Editing a minibinder against an Aha1-like domain protein

Our target is the Activator of Hsp90 ATPase homologue 1/2-like C-terminal domain-containing protein from Bacteroidota.

Target sequence: MGNSILQKQPIIIEEVFNTSVSTVWKAITDKDEMKIWYFDLDEFKAEKGFKFQFSGGASPEEQYLHLCEVTDVIPEKELIYSWSYDGYPGKSFVMFDLSEQGNNTLLKLTHSGLETFPQENPAFSAHNFQLGWNEIIHNSLKKFLKQ

Starting binder sequence: MSKIEKIIEEFKEDFGEDGKEALEEFVKYAKENEFKDDFDFWRAFSKFMKKYAEEHGIVDEILHGMLAIGHFSAGKKMLKKLFEEVEKLKEEKQ

A model of the two together, with the target as the first chain:
Amino acid sequence: MGNSILQKQPIIIEEVFNTSVSTVWKAITDKDEMKIWYFDLDEFKAEKGFKFQFSGGASPEEQYLHLCEVTDVIPEKELIYSWSYDGYPGKSFVMFDLSEQGNNTLLKLTHSGLETFPQENPAFSAHNFQLGWNEIIHNSLKKFLKQ
Amino acid sequence: MSKIEKIIEEFKEDFGEDGKEALEEFVKYAKENEFKDDFDFWRAFSKFMKKYAEEHGIVDEILHGMLAIGHFSAGKKMLKKLFEEVEKLKEEKQ
Repeated sequence: MGNSILQKQPIIIEEVFNTSVSTVWKAITDKDEMKIWYFDLDEFKAEKGFKFQFSGGASPEEQYLHLCEVTDVIPEKELIYSWSYDGYPGKSFVMFDLSEQGNNTLLKLTHSGLETFPQENPAFSAHNFQLGWNEIIHNSLKKFLKQ
Repeated sequence: MSKIEKIIEEFKEDFGEDGKEALEEFVKYAKENEFKDDFDFWRAFSKFMKKYAEEHGIVDEILHGMLAIGHFSAGKKMLKKLFEEVEKLKEEKQ
């Protein structure tokens, strides 16, 4: 009866930022801004079909090459990219949805398809993804946007 | 507050309060050891934190912080800044 037996639920994280949709959109699509709070990418374009990659992991010895491709873009509303790992089976999707709430912006992050990764490897557990996304959205992005 | 203390406080969001103590112990270790470069420093950091986590039963807190450092530009920059500040203290010792 372990929590790892049936993990089909996507990760869903919501945060409200006291700033405009345009500002949040720039933060998640401009490589120079993402370099500060997110990933350090050589290039990023919010265009369907754009491929990017980066390495990440808990230690220098446990680095994983992420392979990503932008699949959907609605400017200032939605950004979706696929997310897989070089040398491992599985494919997931990360979705950012932005909504105006008066002068504020609601950001919703959804990471689906995590169950397709090798579940015997603790690095690919939903728990690890949840920990990382909580830090990124609730701390790093929030600090970058000055709350 | 010293520059090193400010860096440790910024990592507290990644490592939690128990993880902050681990970071302070790592800084003591780092002051007494030599590192070839910032990559060597990161390797030593990772090894130290994993051992500390196992010994103190705080694996989730430490894993959270190590994932943040290993994936994010902000975390990597802060670890490199920590390396530089520790090296400055060693150079000031005459």

The structures are predictions, and every change in binding is a computational model's assessment of them, with nothing measured.

We begin with three edits to the binder, K50Y, L67P and F72A, and the design ranks worse than the start. Neither has a reliable placement on the target, so contacts cannot tell us why. Proline may disrupt helix 4, but its effect is mixed with the other edits. The start remains the parent, the design we build on.

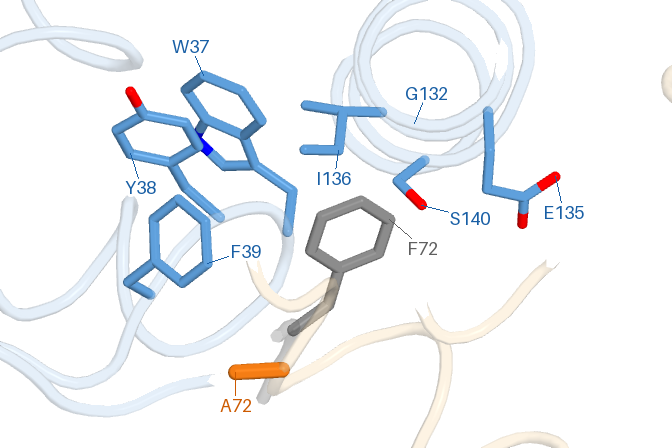
F72A near target Y38, F39, E135 and I136, with the old side chain gray, the new one orange and target residues blue. In every panel, a dashed line is a polar contact in that particular model; the discussion ignores those that don't recur across predictions.

Next come F15Y in helix 1 and F39K in helix 3, which together rank better. The binder now has a well-defined predicted pose. Its Y15 lies against target E135 and hydrogen bonds to it, something a phenylalanine side chain cannot do without a hydroxyl. Binder K39 rests on target P60. Either edit could be responsible, and both pass into the new parent.

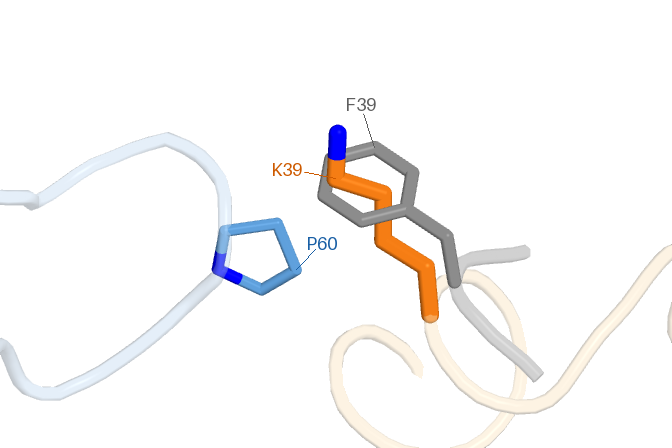
The binder edit F39K beside target P60.

With H71Q, in the loop between helices 4 and 5, the ranking is about the same. Glutamine touches target G57 and A58 just as histidine does, which suggests that either can fill this space. Elsewhere, binder A68 gains contact with target E135, while binder W42 loses a hydrogen bond to the backbone of target A58. We keep histidine.

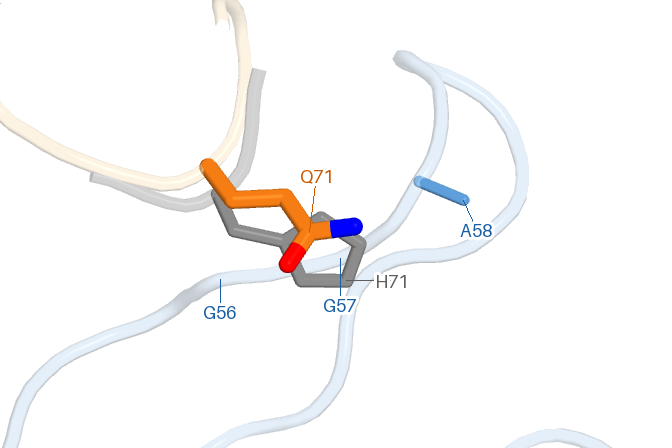
H71Q beside target G56, G57 and A58.

A design combining R43K, A68I and F72D ranks better. In helix 3, lysine preserves arginine's packing on target P60 and E61 and its salt bridge to the latter. In helix 4, alanine only grazes target E135, whereas the larger, hydrophobic isoleucine reaches target A58 and L131. In the loop, phenylalanine lies against target F39, E135, I136 and S140; aspartate keeps the I136 contact and hydrogen bonds to S140.

Binder A74 also settles against target S140, although binder D14, S46 and S73 lose hydrogen bonds. The new packing and polar pairing may outweigh those losses, but we cannot credit one edit. All three carry forward.

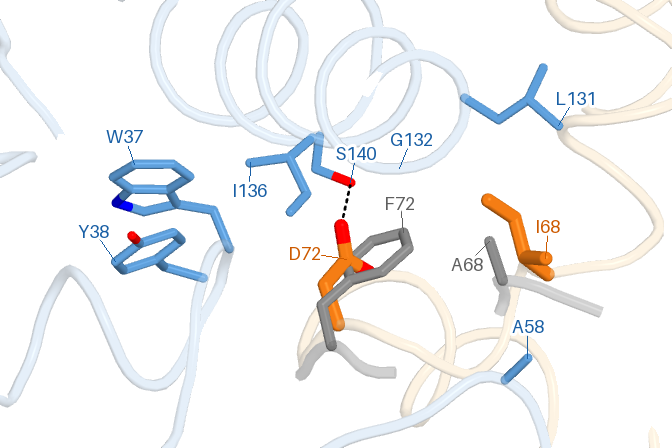
F72D and A68I among target A58, L131, I136 and S140.

Pairing Y15A with I69N gives a design that ranks far worse, and its placement becomes uncertain. In the parent, loop residue I69 makes no consistent contact with the target, while Y15 packs and hydrogen bonds with target E135. Removing that ring and hydroxyl is a plausible cause, though I69 might matter to the binder's own shape. Neither edit is kept.

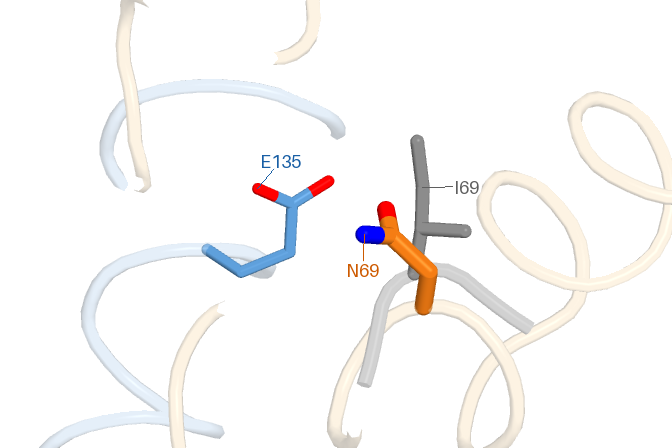
I69N near target E135.

A74P, on its own, ranks far worse. In the parent, this helix 5 alanine sits against target S140, and its backbone hydrogen bonds to the backbone of target I36. Proline has no amide hydrogen to donate and restricts the chain's geometry, so it probably breaks that pairing. There is no dependable pose in which to check, and alanine stays.

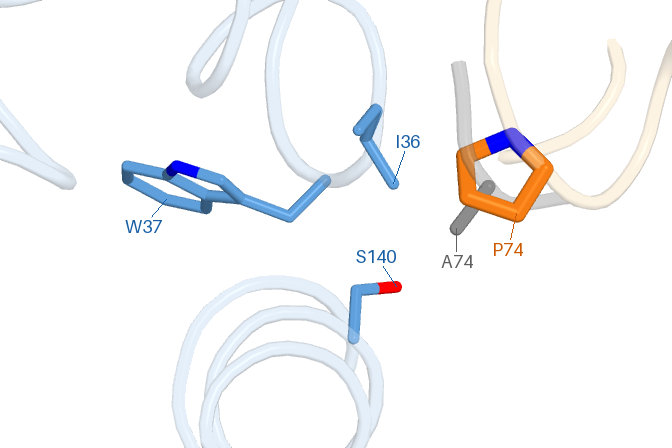
A74P beside target I36, W37 and S140.

Now take I69K, H71F and S73D. The design ranks far worse and has no settled pose. The parent's H71 lies against target G132, E135 and I136. Its S73, in helix 5, touches target I36 and W37 and hydrogen bonds to the backbone of target K35 and Y38. Aspartate could be unwelcome there, since it puts a negative charge near backbone carbonyls and lacks serine's donor. The other edits may also contribute, and we keep none.

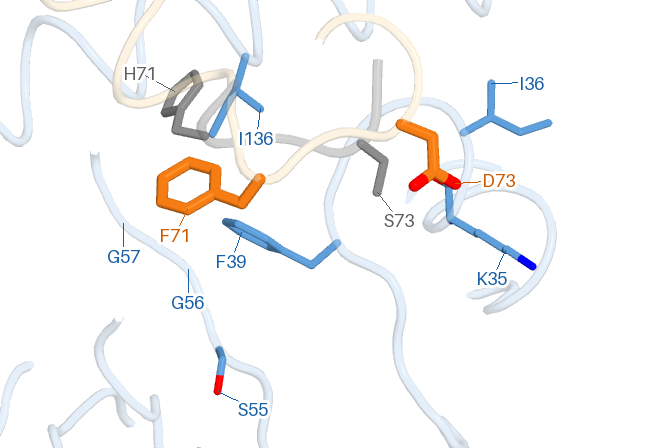
S73D and H71F among target K35, I36, F39, G57 and I136.

The binder edits E61K and I69Q also rank far worse. The helix 4 glutamate leans on target L131, a contact lysine does not maintain, and neither side chain at binder position 69 steadily engages the target. Binder I68 meanwhile trades target A58 for E135. These modest changes do not readily explain so large a drop. The parent stands.

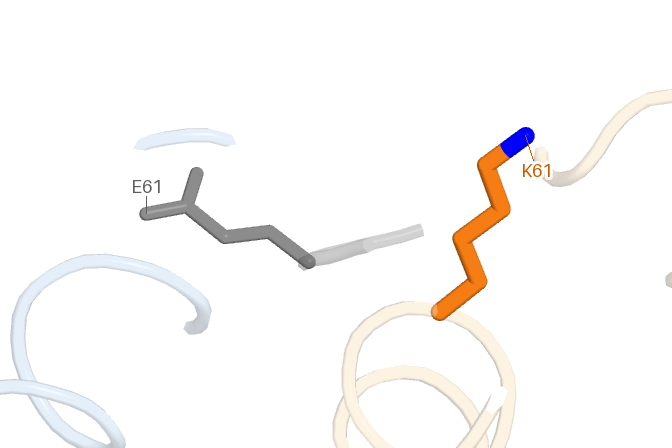
The binder edit E61K, with the old binder laid onto the new pose and no target residue close enough to be drawn.

With Y15E, I68L and I69N, the design ranks far worse and cannot be placed reliably. Glutamate would bring a negative charge toward target E135, where tyrosine offers a hydrogen bond, so repulsion is a reasonable guess. Leucine may also fit target A58 and L131 differently from isoleucine. Notice that each design replacing binder I69 has fallen sharply, though always with other edits present. We stay with the parent.

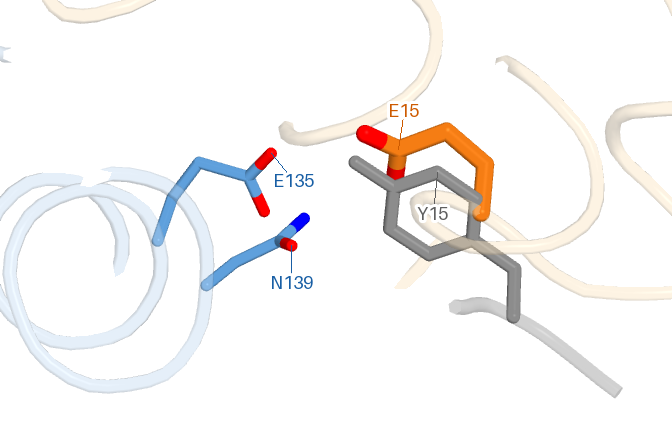
Y15E near target E135 and N139.

In helix 3, K39R and K43I together rank worse. Arginine touches target P60 as lysine does. Isoleucine still packs against target P60 and E61, but cannot form the salt bridge. The pose shifts as well, so we cannot pin the result on the lost charge, and both edits are dropped.

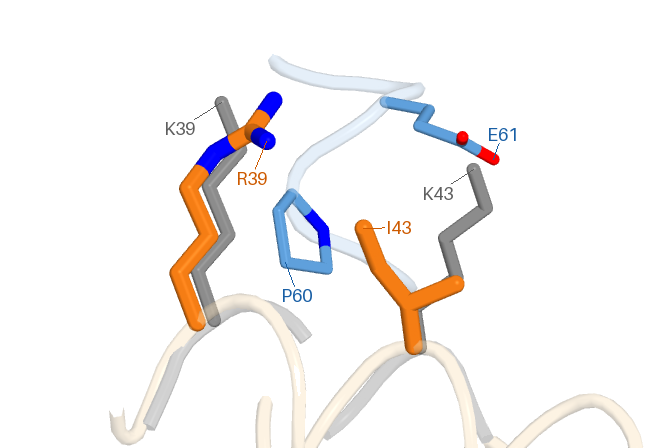
K43I and K39R beside target P60 and E61.

The combination W42F, D72Y and S73R ranks far worse, leaving no trustworthy pose. In the parent, W42 in helix 3 spreads across target A58, S59 and P60, while D72 and S73 supply hydrogen bonds. A smaller ring may cover that target loop less well, and two bulky neighbours may crowd a place where the backbones come close. We cannot separate these possibilities, and the parent is unchanged.

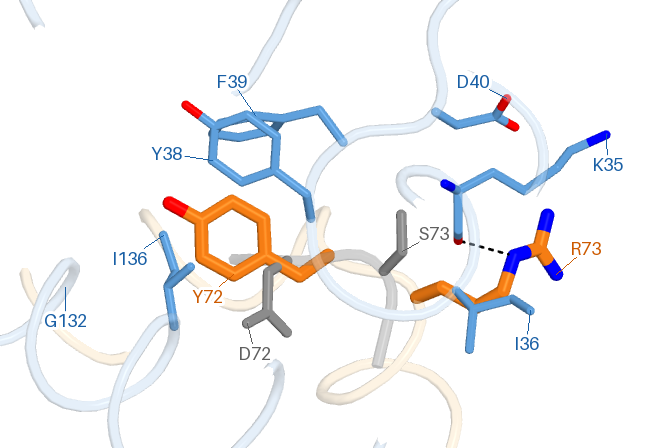
S73R and D72Y among target K35, Y38, F39, D40 and I136.

S73N alone ranks better. Like serine, asparagine hydrogen bonds to the backbone of target K35 and pairs its own backbone with that of target Y38. Its packing moves from target I36 and W37 to K35, Y38 and F39, and it adds a hydrogen bond to target D40. Serine's side-chain bond to Y38 goes, as does the contact between binder E61 and target L131. A neutral amide with a little more reach seems to suit this cluster of hydrogen-bond acceptors. This design becomes the parent.

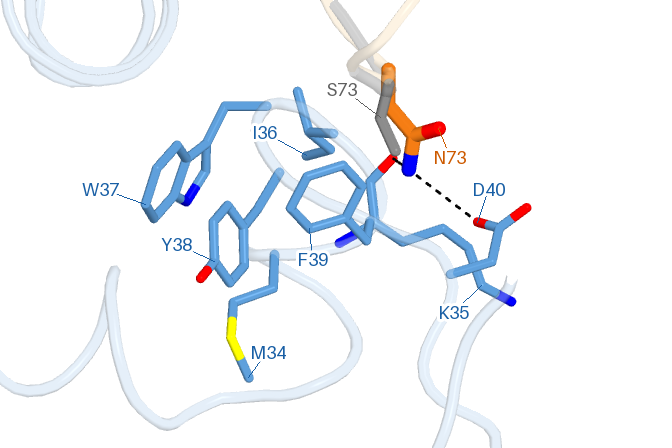
S73N beside the target stretch from M34 to D40.

Next door, D72I ranks far worse. Isoleucine keeps contact with target I136 and adds target Y38 and F39, but gives up the hydrogen bond to target S140. Binder H71 moves from target G132 and I136 to G56 and G57, and binder I68 leaves target L131. Aspartate appears to hold the loop in position in a way that extra hydrophobic contact does not replace, and it stays.

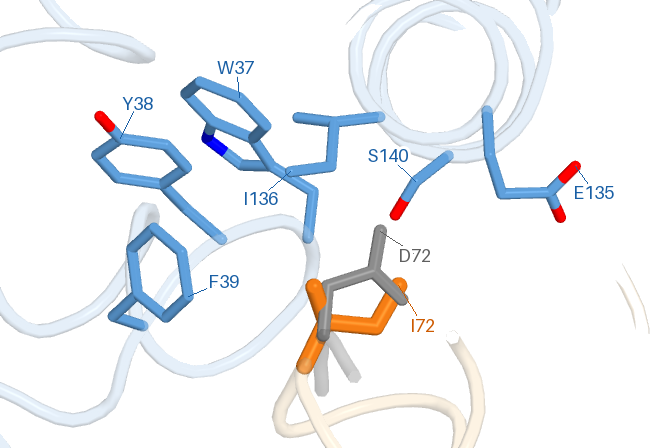
D72I among target Y38, F39, I136 and S140.

Back in helix 3, S46K with K50R ranks worse. Serine only brushes target A58 and S59, whereas lysine packs against both and hydrogen bonds to the A58 backbone. Binder position 50 has no lasting contact before or after. The added contacts do not account for the decline, and neither edit is retained.

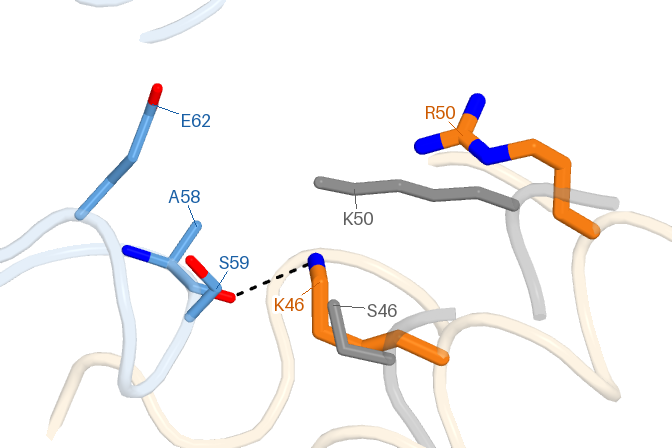
S46K and K50R near target A58, S59 and E62.

A design carrying K43Q and H64E ranks better. Glutamine stays against target P60 and E61 without the salt bridge, so that bridge appears dispensable. In helix 4, glutamate preserves histidine's contact with target L131 and adds a hydrogen bond to target H127, a natural partner for a carboxylate. That bond may explain the gain, although neither edit is tested alone. Both join the parent.

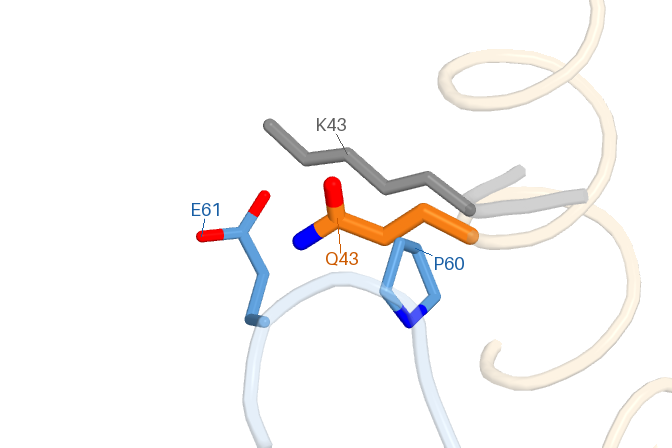
K43Q beside target P60 and E61.

Applied to this parent, D72I again ranks far worse. Isoleucine touches target Y38 and I136, and the hydrogen bond to target S140 disappears. Binder E64 also loses its bond to target H127, and binder N73 comes away from target Y38 and F39. Despite some new contacts elsewhere, the repeat supports the idea that D72 helps align the wider interface. We keep aspartate.

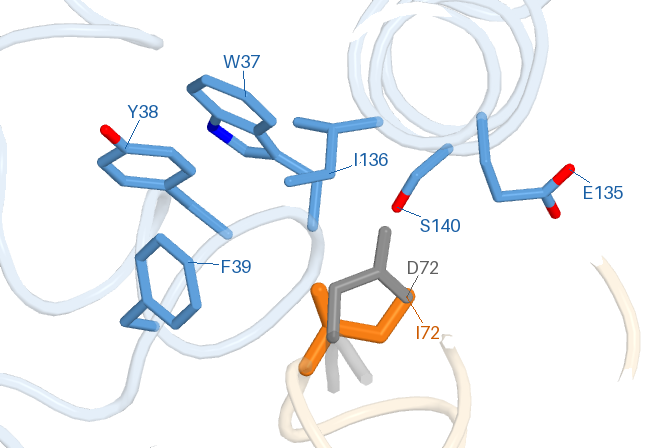
D72I among target W37, Y38, I136 and S140.

Y15F, Q43R and H71R together rank worse. Phenylalanine loses tyrosine's hydrogen bond and packing with target E135. Binder R43 forms a salt bridge to target E61 but gives up glutamine's packing. Binder R71 leaves target E135 and I136 for G57 and A58, and hydrogen bonds to target N128. Binder D72 now sits close to the like charge of target E135. Poorer surroundings for that glutamate may outweigh the new bonds, and the parent stays.

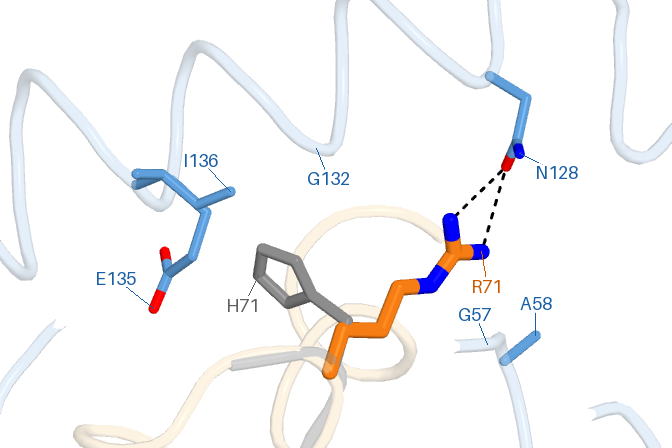
H71R among target G57, A58, N128, E135 and I136.

The best design overall therefore carries F15Y, F39K, R43Q, H64E, A68I, F72D and S73N. It ranks far better than the start, and its interface is predicted with confidence.

Final binder sequence: MSKIEKIIEEFKEDYGEDGKEALEEFVKYAKENEFKDDKDFWQAFSKFMKKYAEEHGIVDEILEGMLIIGHDNAGKKMLKKLFEEVEKLKEEKQ

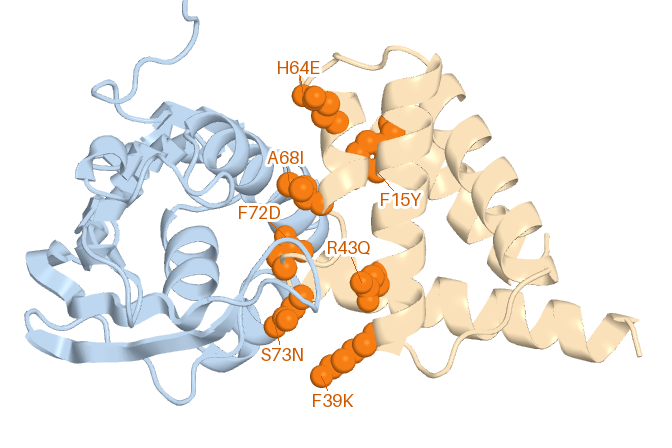
The whole final complex, with the target pale blue, the binder pale orange and side chains that differ from the start as orange spheres.

So what does this target want? The clearest evidence concerns binder positions 72 to 74, where edits were tested singly. The predictions favor aspartate at 72 to bond with target S140, asparagine at 73 to engage target K35, Y38 and D40, and alanine at 74 with its backbone free to pair with target I36.

Around that core, the evidence comes mostly from combined edits. The predictions favor tyrosine at binder position 15 for target E135, hydrophobic isoleucine at 68 against target L131, and glutamates at 61 and 64 to bond with target N134 and H127. Binder W42 and Q43 cover the target loop from A58 to E61. Binder H71 rests on target E135 and I136, and the unedited D14 forms a salt bridge with target K143.

For predicted binding, avoid proline at binder position 74 and isoleucine at 72. With less certainty, avoid charged side chains at 73, losing the tyrosine at 15, reversing the charge at 61 or replacing I69. On this surface, the predictions favor well-placed hydrogen bonds backed by snug packing over simply adding bulk or salt bridges.